# Side-chain changes in a minibinder against an Aquitalea NifX family protein

The target was a putative Fe-Mo cluster-binding NifX family protein from Aquitalea.

Target sequence: MPTEIKIAIASQNRRTVSPHAGKCAHFWLLDSADGSCRSLLLSPAQLLCQGGDLADHPLRGVDVLLAASAGQALAQRLQQLGITLSLTTESEPQAAARQWLAGRRATPCQPGKGRCQSITGRT

Starting binder sequence: PSQAEFEARYLENERYFRRLLAKKIARAKSPEEAAEIDEESYDLFEEAFFASFRRGSPNLPEELRLLLQ

Predicted starting complex, target first:
């Protein structure tokens, strides 16, 4: 049976995938099981750059977070929480999610070309 | 404030900010310049909104007008 995948997409302006996921207040939450897509707005204390405990965080339980960029400290924290960080050059949020979902069935990016599911953060 | 109150205030001020942003973007000379303006302006909006929200300041609309002139 297909596993439900919960995707968070950093989208500060609600229209494009944002860089700097740690300071982004707005995320699209997409659920692969029913195709739903919901708006999530973080308060200042909930911004990912704040380093707070994610136990009560609105992004708790998300499987993958998509963004154009993210800092290394955030990438490490997400990994420790079981959230896959995936960087994308796709600017449209739903297209980025579709692309990630399509890629999860393919062999991991073994030649170092194009986008991979690796974390590349410098900020 | 409750999460619902925070969200309502954010969305109300974002609606006003988007009107200001549209005027600034109308002067952009290319889609690339428009995207840069959009990104920079949203950073300014969020910083101003969060600072205003912490202070309880009623002056956010005027601050946004100055930031986006």

Every structure and binding outcome described here comes from prediction, with no experimental measurement behind it.

## The target loop from Q12 to K23 and its surroundings

Step 1 introduced the mutations R18E and E46F into the starting binder. R18, on the first helix, had hydrogen-bonded to the backbone of target N13 while lying near the like charges of target R14 and R15. E46, on the second helix, had rested against target Q12 and hydrogen-bonded to it. Predicted engagement of the target intensified, and this variant became the baseline. E18 formed a salt bridge with target R14, and F46 packed against target Q12, A25 and L41. Turning repulsion into attraction and covering nonpolar surface with a ring were both plausible benefits, although their shares could not be separated.

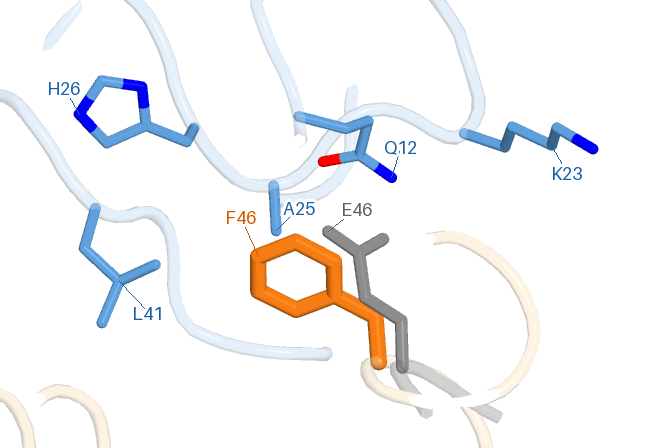
Binder mutation E46F near target Q12, K23, A25, H26 and L41, with the old side chain in gray, the new one in orange and target residues in blue. These views use one predicted model apiece and draw its polar contacts as dashes; the text follows the consensus of the predictions, so the two can differ.

Step 2 combined E18Y and D43T. E18 had paired with target R14, while D43, on the second helix, had hydrogen-bonded to target Q12 and formed a salt bridge with target K23. With these mutations applied, predicted binding went down, and the baseline was kept. Y18 only grazed target R15, T43 found no consistent partner, and F46 lost contact with target L41. Removing acidic groups from a basic stretch of the target was the likely cost.

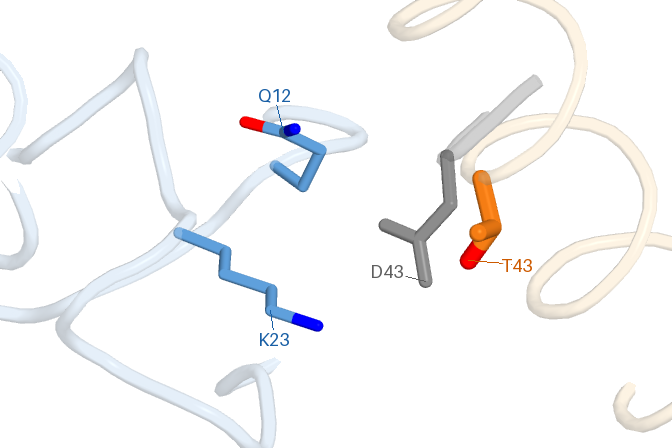
Binder mutation D43T beside target Q12 and K23.

## The ends of the binder helices, near target L41 to P44

Step 3 tested Q3L and R54F. Q3, near the start of the first helix, had brushed target L41, and R54, on the second helix, had brushed target P44. Binding of this variant was expected to decrease sharply relative to the baseline. It could not be placed on the target with confidence. Both mutations exchanged a polar side chain for a hydrophobic one, but such faint original contacts did not explain so large an effect.

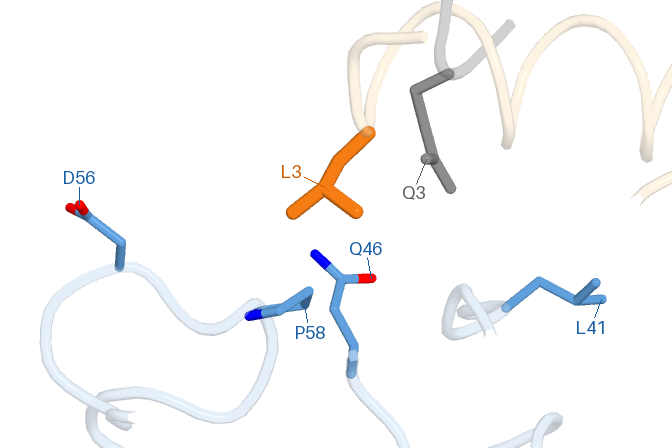
Binder mutation Q3L with target L41, Q46, D56 and P58.

Step 4 paired Q3W with F6N on the first helix. Q3 had made only light contact with target L41, whereas F6 had lain against target L41, S43 and P44. The modelled interaction suffered. W3 spread along target L41 through P44 and hydrogen-bonded to the L41 backbone, but N6 made no lasting contact, and D43 lost its hydrogen bond to target Q12. The new contacts apparently did not compensate for these losses, which suggested that position 6 needed a sizeable nonpolar group.

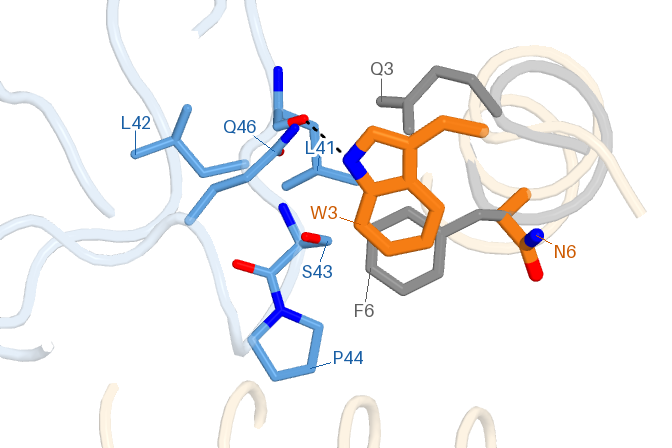
Binder mutations Q3W and F6N alongside target L41, L42, S43, P44 and Q46.

## Contacts around target Q12

Step 5 made E39M and D43E on the second helix. E39 had rested on target P19, and D43 had linked target Q12 and K23. Computed engagement of the target waned. M39 still packed on target P19, but E43 held neither of the aspartate's partners. Because glutamate preserved the charge, the result suggested that side-chain length mattered at position 43, although M39 may also have contributed.

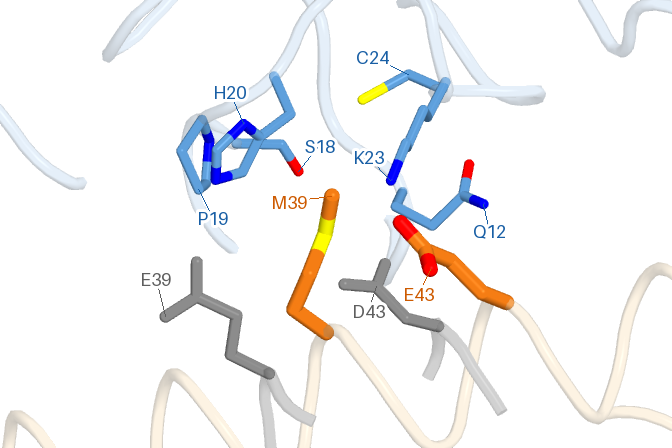
Binder mutations D43E and E39M near target Q12, P19, H20 and K23.

Step 6 combined Y10S and D43H. Y10, on the first helix, had packed against target L41, and D43 had bonded to target Q12 and K23. When both were applied, predicted binding went down steeply. No reliable binding mode emerged. Serine offered little surface to cover a leucine, and histidine lacked the negative charge that suited a lysine, so either change could have been responsible.

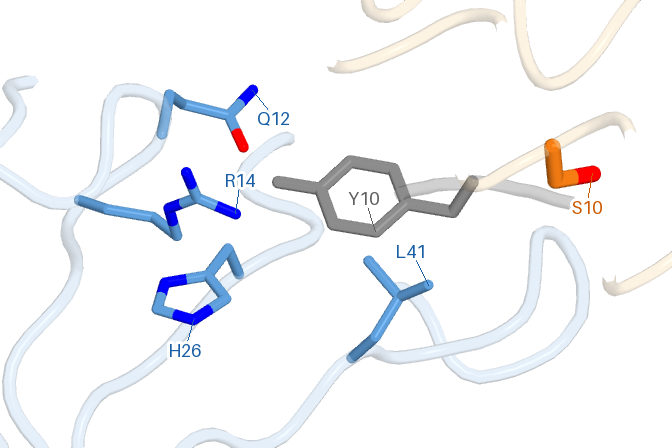
Binder mutation Y10S, overlaid on the baseline pose, with target Q12, R14, H26 and L41.

Step 7 introduced Q3E and Y42R. Q3 had been at the edge of target L41, and the ring of Y42, on the second helix, had lain against target Q12 and N13. This variant was expected to bind far more weakly than the baseline. Its position on the target was uncertain. An arginine at 42 would have brought positive charge toward the loop bearing target R14 and R15, a plausible liability that could not be distinguished from any effect of Q3E.

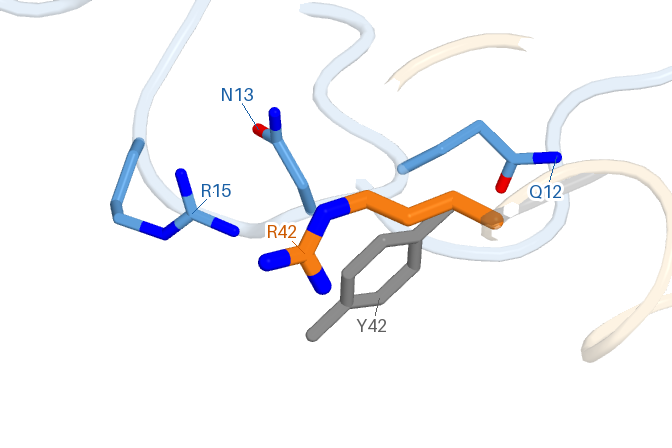
Binder mutation Y42R, overlaid on the baseline pose, with target Q12, N13 and R15.

## The surface around target A25 and L41

Step 8 tested F6M and A35R. F6 had contacted target L41, S43 and P44, while A35, on the second helix, had no regular contact with the target. The predicted interaction benefited greatly, and this variant became the new baseline. M6 packed on target L41 and S43 but not P44, and R35 likewise had no regular partner. Elsewhere, Y10 gained contact with target H26, and E18 formed a salt bridge with target R15. A flexible methionine may have let the first helix settle more favorably while keeping the leucine covered. An indirect contribution from R35, such as helix stabilization, could not be excluded.

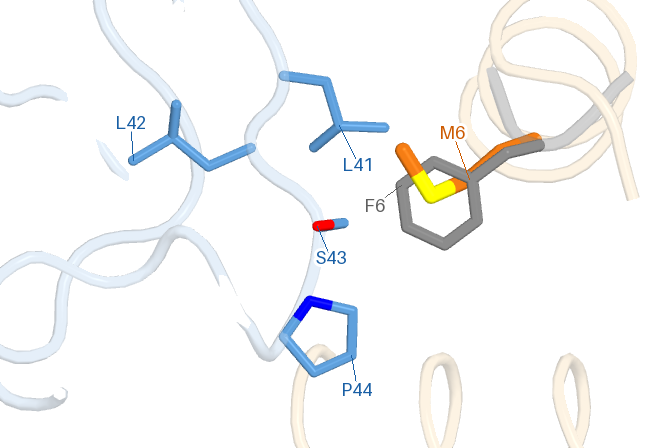
Binder mutation F6M beside target L41, L42, S43 and P44.

Step 9 made E7Q and E39A in this baseline. E7, on the first helix, had leaned on target L41, and E39 on target P19. Modelled engagement of the target waned. Q7 only skimmed target S39 and L41, and A39 no longer made steady contact. Alanine was probably too short to reach the proline, and the pair also removed negative charge from a binder facing several basic residues.

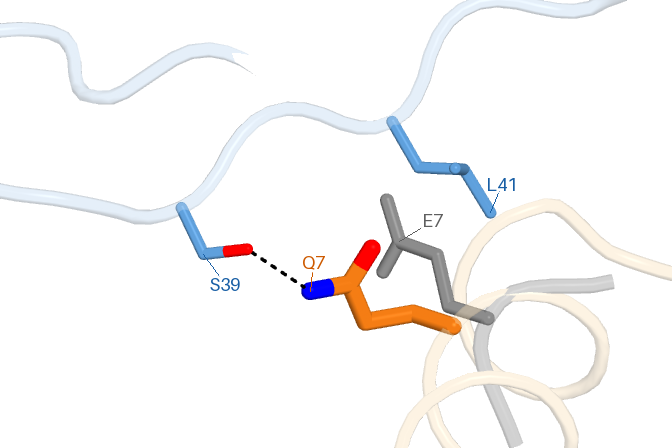
Binder mutation E7Q near target S39 and L41.

Step 10 combined E39M and F46Y. E39 had contacted target P19, and F46 had covered target Q12, A25 and L41. With the pair applied, computed binding went down. M39 retained the proline contact. Y46 left target Q12, packed on target A25, L41, P44 and L47, and hydrogen-bonded to the backbone of target L42 and S43. Meanwhile, binder M6, Y10 and E18 lost their contacts with target S43, H26 and R15, respectively. Satisfying the added hydroxyl may have disturbed the seating of the first helix, though E39M had also been part of the setback in step 5.

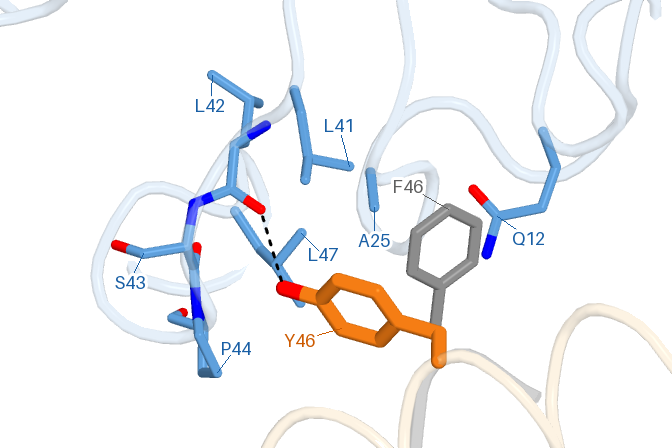
Binder mutation F46Y with target Q12, A25, L41, L42, S43, P44 and L47.

Step 11 paired Y10L with F46N. Y10 had rested on the target strand residues H26 and L41, and F46 on target Q12, A25 and L41. Binding was expected to fall far below that of the baseline. The prediction gave no dependable arrangement of the complex. Both rings had adjoined target L41, and replacing them together probably removed much of the packing in this region.

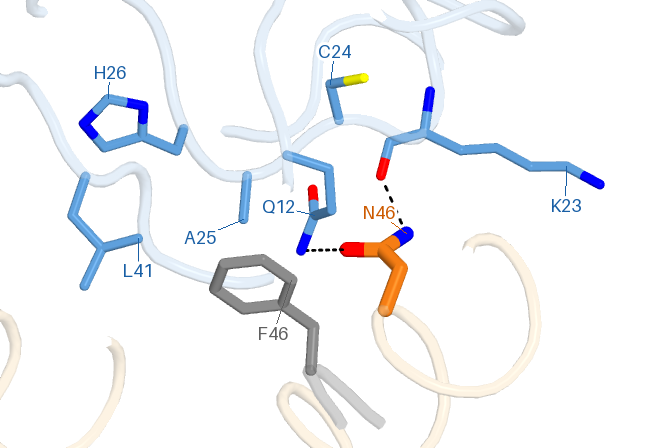
Binder mutation F46N near target Q12, A25, H26 and L41.

Step 12 introduced D43M and F46L. D43 had bonded to target Q12 and K23, one helical turn from where F46 met target Q12, A25 and L41. The predicted interaction suffered severely. The binder adopted a different pose, with M43 against target W28 and L46 against target W28, C37 and Q94. Without the aspartate's directional bonds and the ring's broad surface, the helix apparently had less to specify its original site.

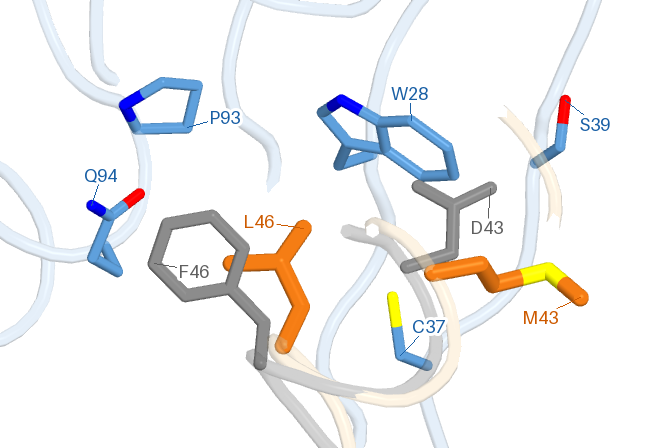
Binder mutations F46L and D43M near target W28, C37 and Q94, with the baseline binder overlaid on the variant's pose.

Step 13 tested L11F and D43E. L11, on the first helix, had just reached target R14, and D43 had engaged target Q12 and K23. Computed engagement of the target waned markedly. F11 packed on target R14 and H26, and E43 kept the salt bridge to target K23 without the hydrogen bond to Q12. Y10 lost target H26, while F46 exchanged target Q12 and L41 for L47. The added ring may have crowded out Y10, and, as in step 5, glutamate did not reproduce the full role of aspartate.

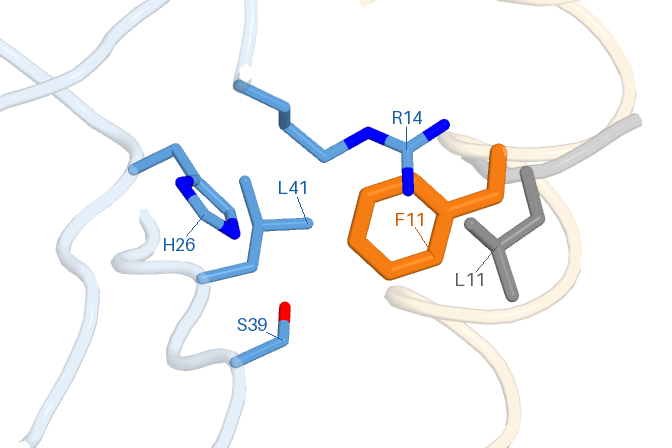
Binder mutation L11F with target R14, H26, S39 and L41.

Step 14 combined D43T and F46N. The original residues had shared target Q12, with D43 also reaching target K23 and F46 reaching target A25 and L41. When these mutations were applied, modelled binding dropped sharply. T43 barely met target Q12, and N46 only brushed target Q12 and A25. E39 gained a backbone hydrogen bond with target Q12, but Y10 lost target H26 and E18 lost target R15. Small neutral polar groups evidently supplied neither the charge nor the packing surface of the residues they replaced.

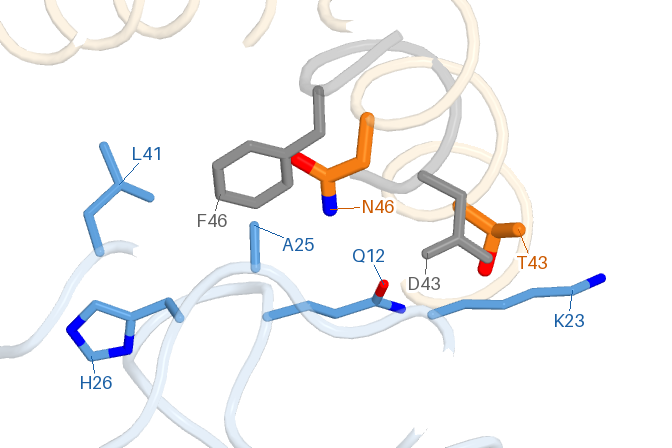
Binder mutations F46N and D43T near target Q12, K23, A25, H26 and L41.

## The target loop from Q12 to R15 and the adjoining surface

Step 15 made E18N and Y42L. E18 had been paired with target R15, and Y42 had packed on target Q12 and N13. Binding was expected to decrease greatly relative to the baseline. No trustworthy pose was obtained. Asparagine could not form a salt bridge, and leucine lacked a flat face to lay against the loop's amides, so the pair probably loosened the hold of both helices on this loop.

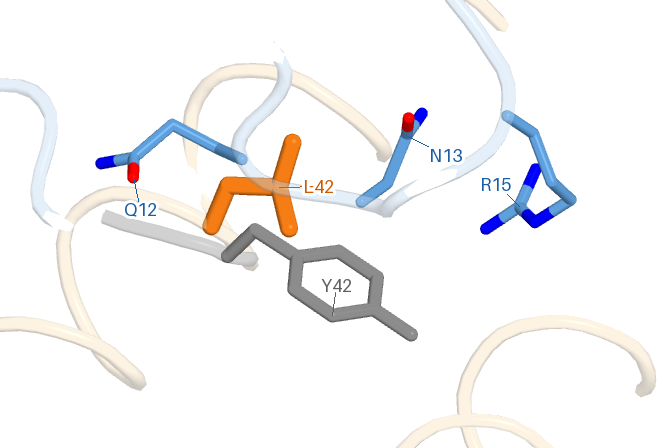
Binder mutation Y42L, overlaid on the baseline pose, with target Q12, N13 and R15.

Step 16 paired Q3L with F46L. In this baseline Q3 had hydrogen-bonded to the backbone of target L41, while F46 had packed on target Q12, A25 and L41. The computed interaction suffered heavily. The binder's placement was again unresolved. Leucine could not supply the side-chain hydrogen bond at position 3, and, together with step 12, the result hinted that hydrophobicity alone was insufficient at 46.

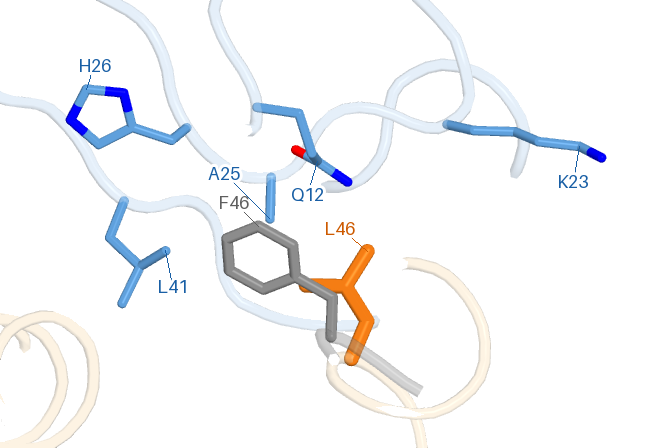
Binder mutation F46L near target Q12, A25, H26 and L41.

Step 17 introduced Q3L and F50E. Q3 had bonded to the target L41 backbone, and F50, on the second helix, had covered target A25 and P44. Predicted engagement of the target fell away steeply. The pose shifted, leaving L3 in faint contact with target S43 and Q46, and E50 against target P44 alone. Some contacts formed elsewhere, but Y10 lost target H26, E39 lost target P19, and D43 lost its salt bridge to target K23. A carboxylate probably suited this nonpolar patch poorly, although Q3L had also accompanied large declines in steps 3 and 16.

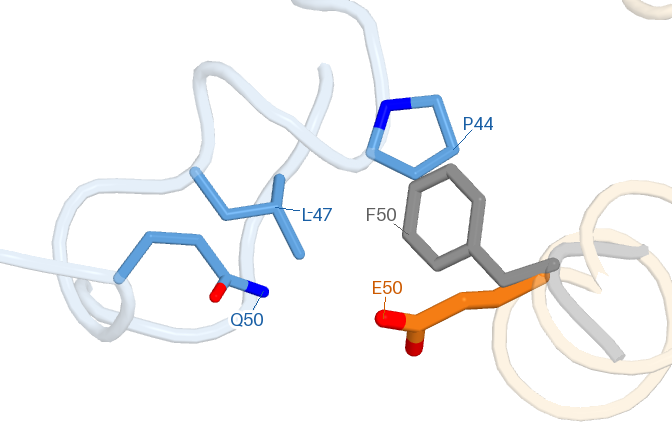
Binder mutation F50E near target P44, L47 and Q50, with the baseline binder overlaid on the variant's pose.

Step 18 tested D38E and F46W. D38, on the second helix, had hydrogen-bonded to target N13 and formed a salt bridge with target R15, and F46 had contacted target Q12, A25 and L41. With both applied, predicted binding went down by a wide margin. E38 kept the same partners, and W46 packed on target A25 and L41 while hydrogen-bonding to target Q12, including its backbone. Y10 moved from target H26 to R14, and M6 and E7 lost target S43 and L41, respectively. The larger side chains may have displaced the first helix despite their good local contacts.

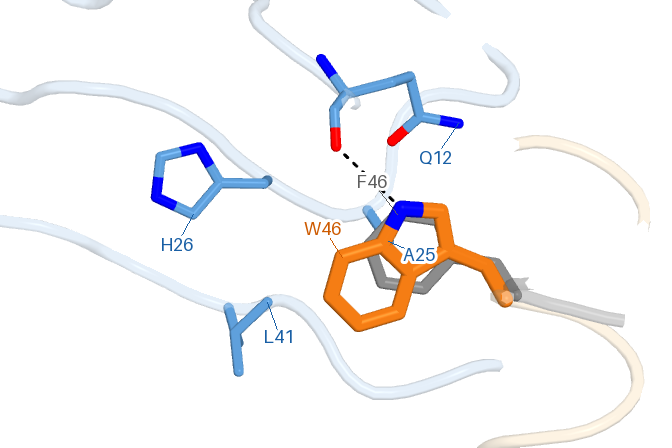
Binder mutation F46W with target Q12, A25, H26 and L41.

Step 19 combined E14D and F46P. E14, on the first helix, had lightly touched target N13 and R14, while F46 had lain across target Q12, A25 and L41. This variant was expected to bind much less well than the baseline. D14 formed a salt bridge with target R14, and L11 packed against the same arginine. P46 retained target Q12 and A25 but not L41, while M6 lost target S43 and Y10 lost target H26. Proline's short reach and tendency to distort helices probably outweighed the new charge pair.

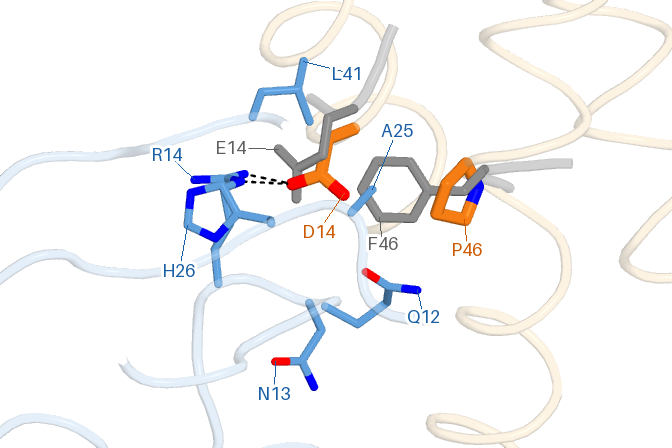
Binder mutations F46P and E14D near target Q12, N13, R14, A25, H26 and L41.

## The overall interface

The best design was the variant from step 8, carrying F6M, R18E, A35R and E46F. It had a confidently modelled interface and was predicted to bind far better than the starting design.

Final binder sequence: PSQAEMEARYLENERYFERLLAKKIARAKSPEEAREIDEESYDLFFEAFFASFRRGSPNLPEELRLLLQ

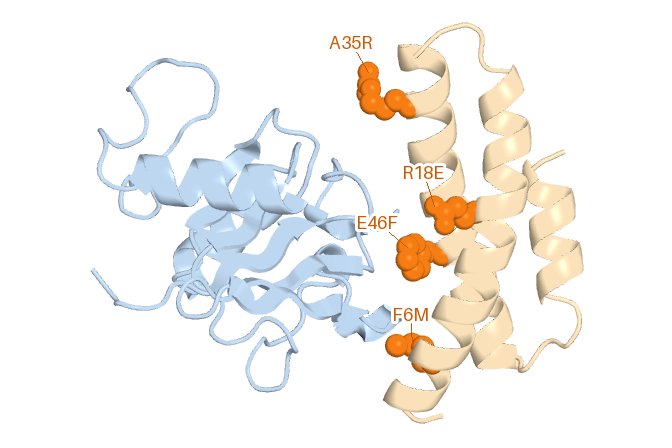
The whole final complex, with the target in pale blue, the binder in pale orange and the side chains that differ from the start as orange spheres.

Because mutations came in pairs, preferences at individual positions remained inferences. The predictions favored nonpolar packing over target A25, L41 and P44, built from binder M6, Y10, F46 and F50, with Y10 also reaching target H26. At the edge of this patch, they favored keeping E7 against target L41 and Q3 hydrogen-bonded to its backbone. Phenylalanine appeared the best fit at 46, since variants with smaller, larger or hydroxyl-bearing replacements all fared worse.

Along the basic stretch of the target, the predictions favored acidic side chains: binder E18 and D38 facing target R15, and the short D43 linking target Q12 and K23. They also favored retaining the Y42 ring against target Q12 and N13, and E39 against target P19. They disfavored positive charge beside target R14 and R15, small or polar replacements for the packing residues, proline within the second helix, and larger side chains that gained local contacts while loosening the first helix.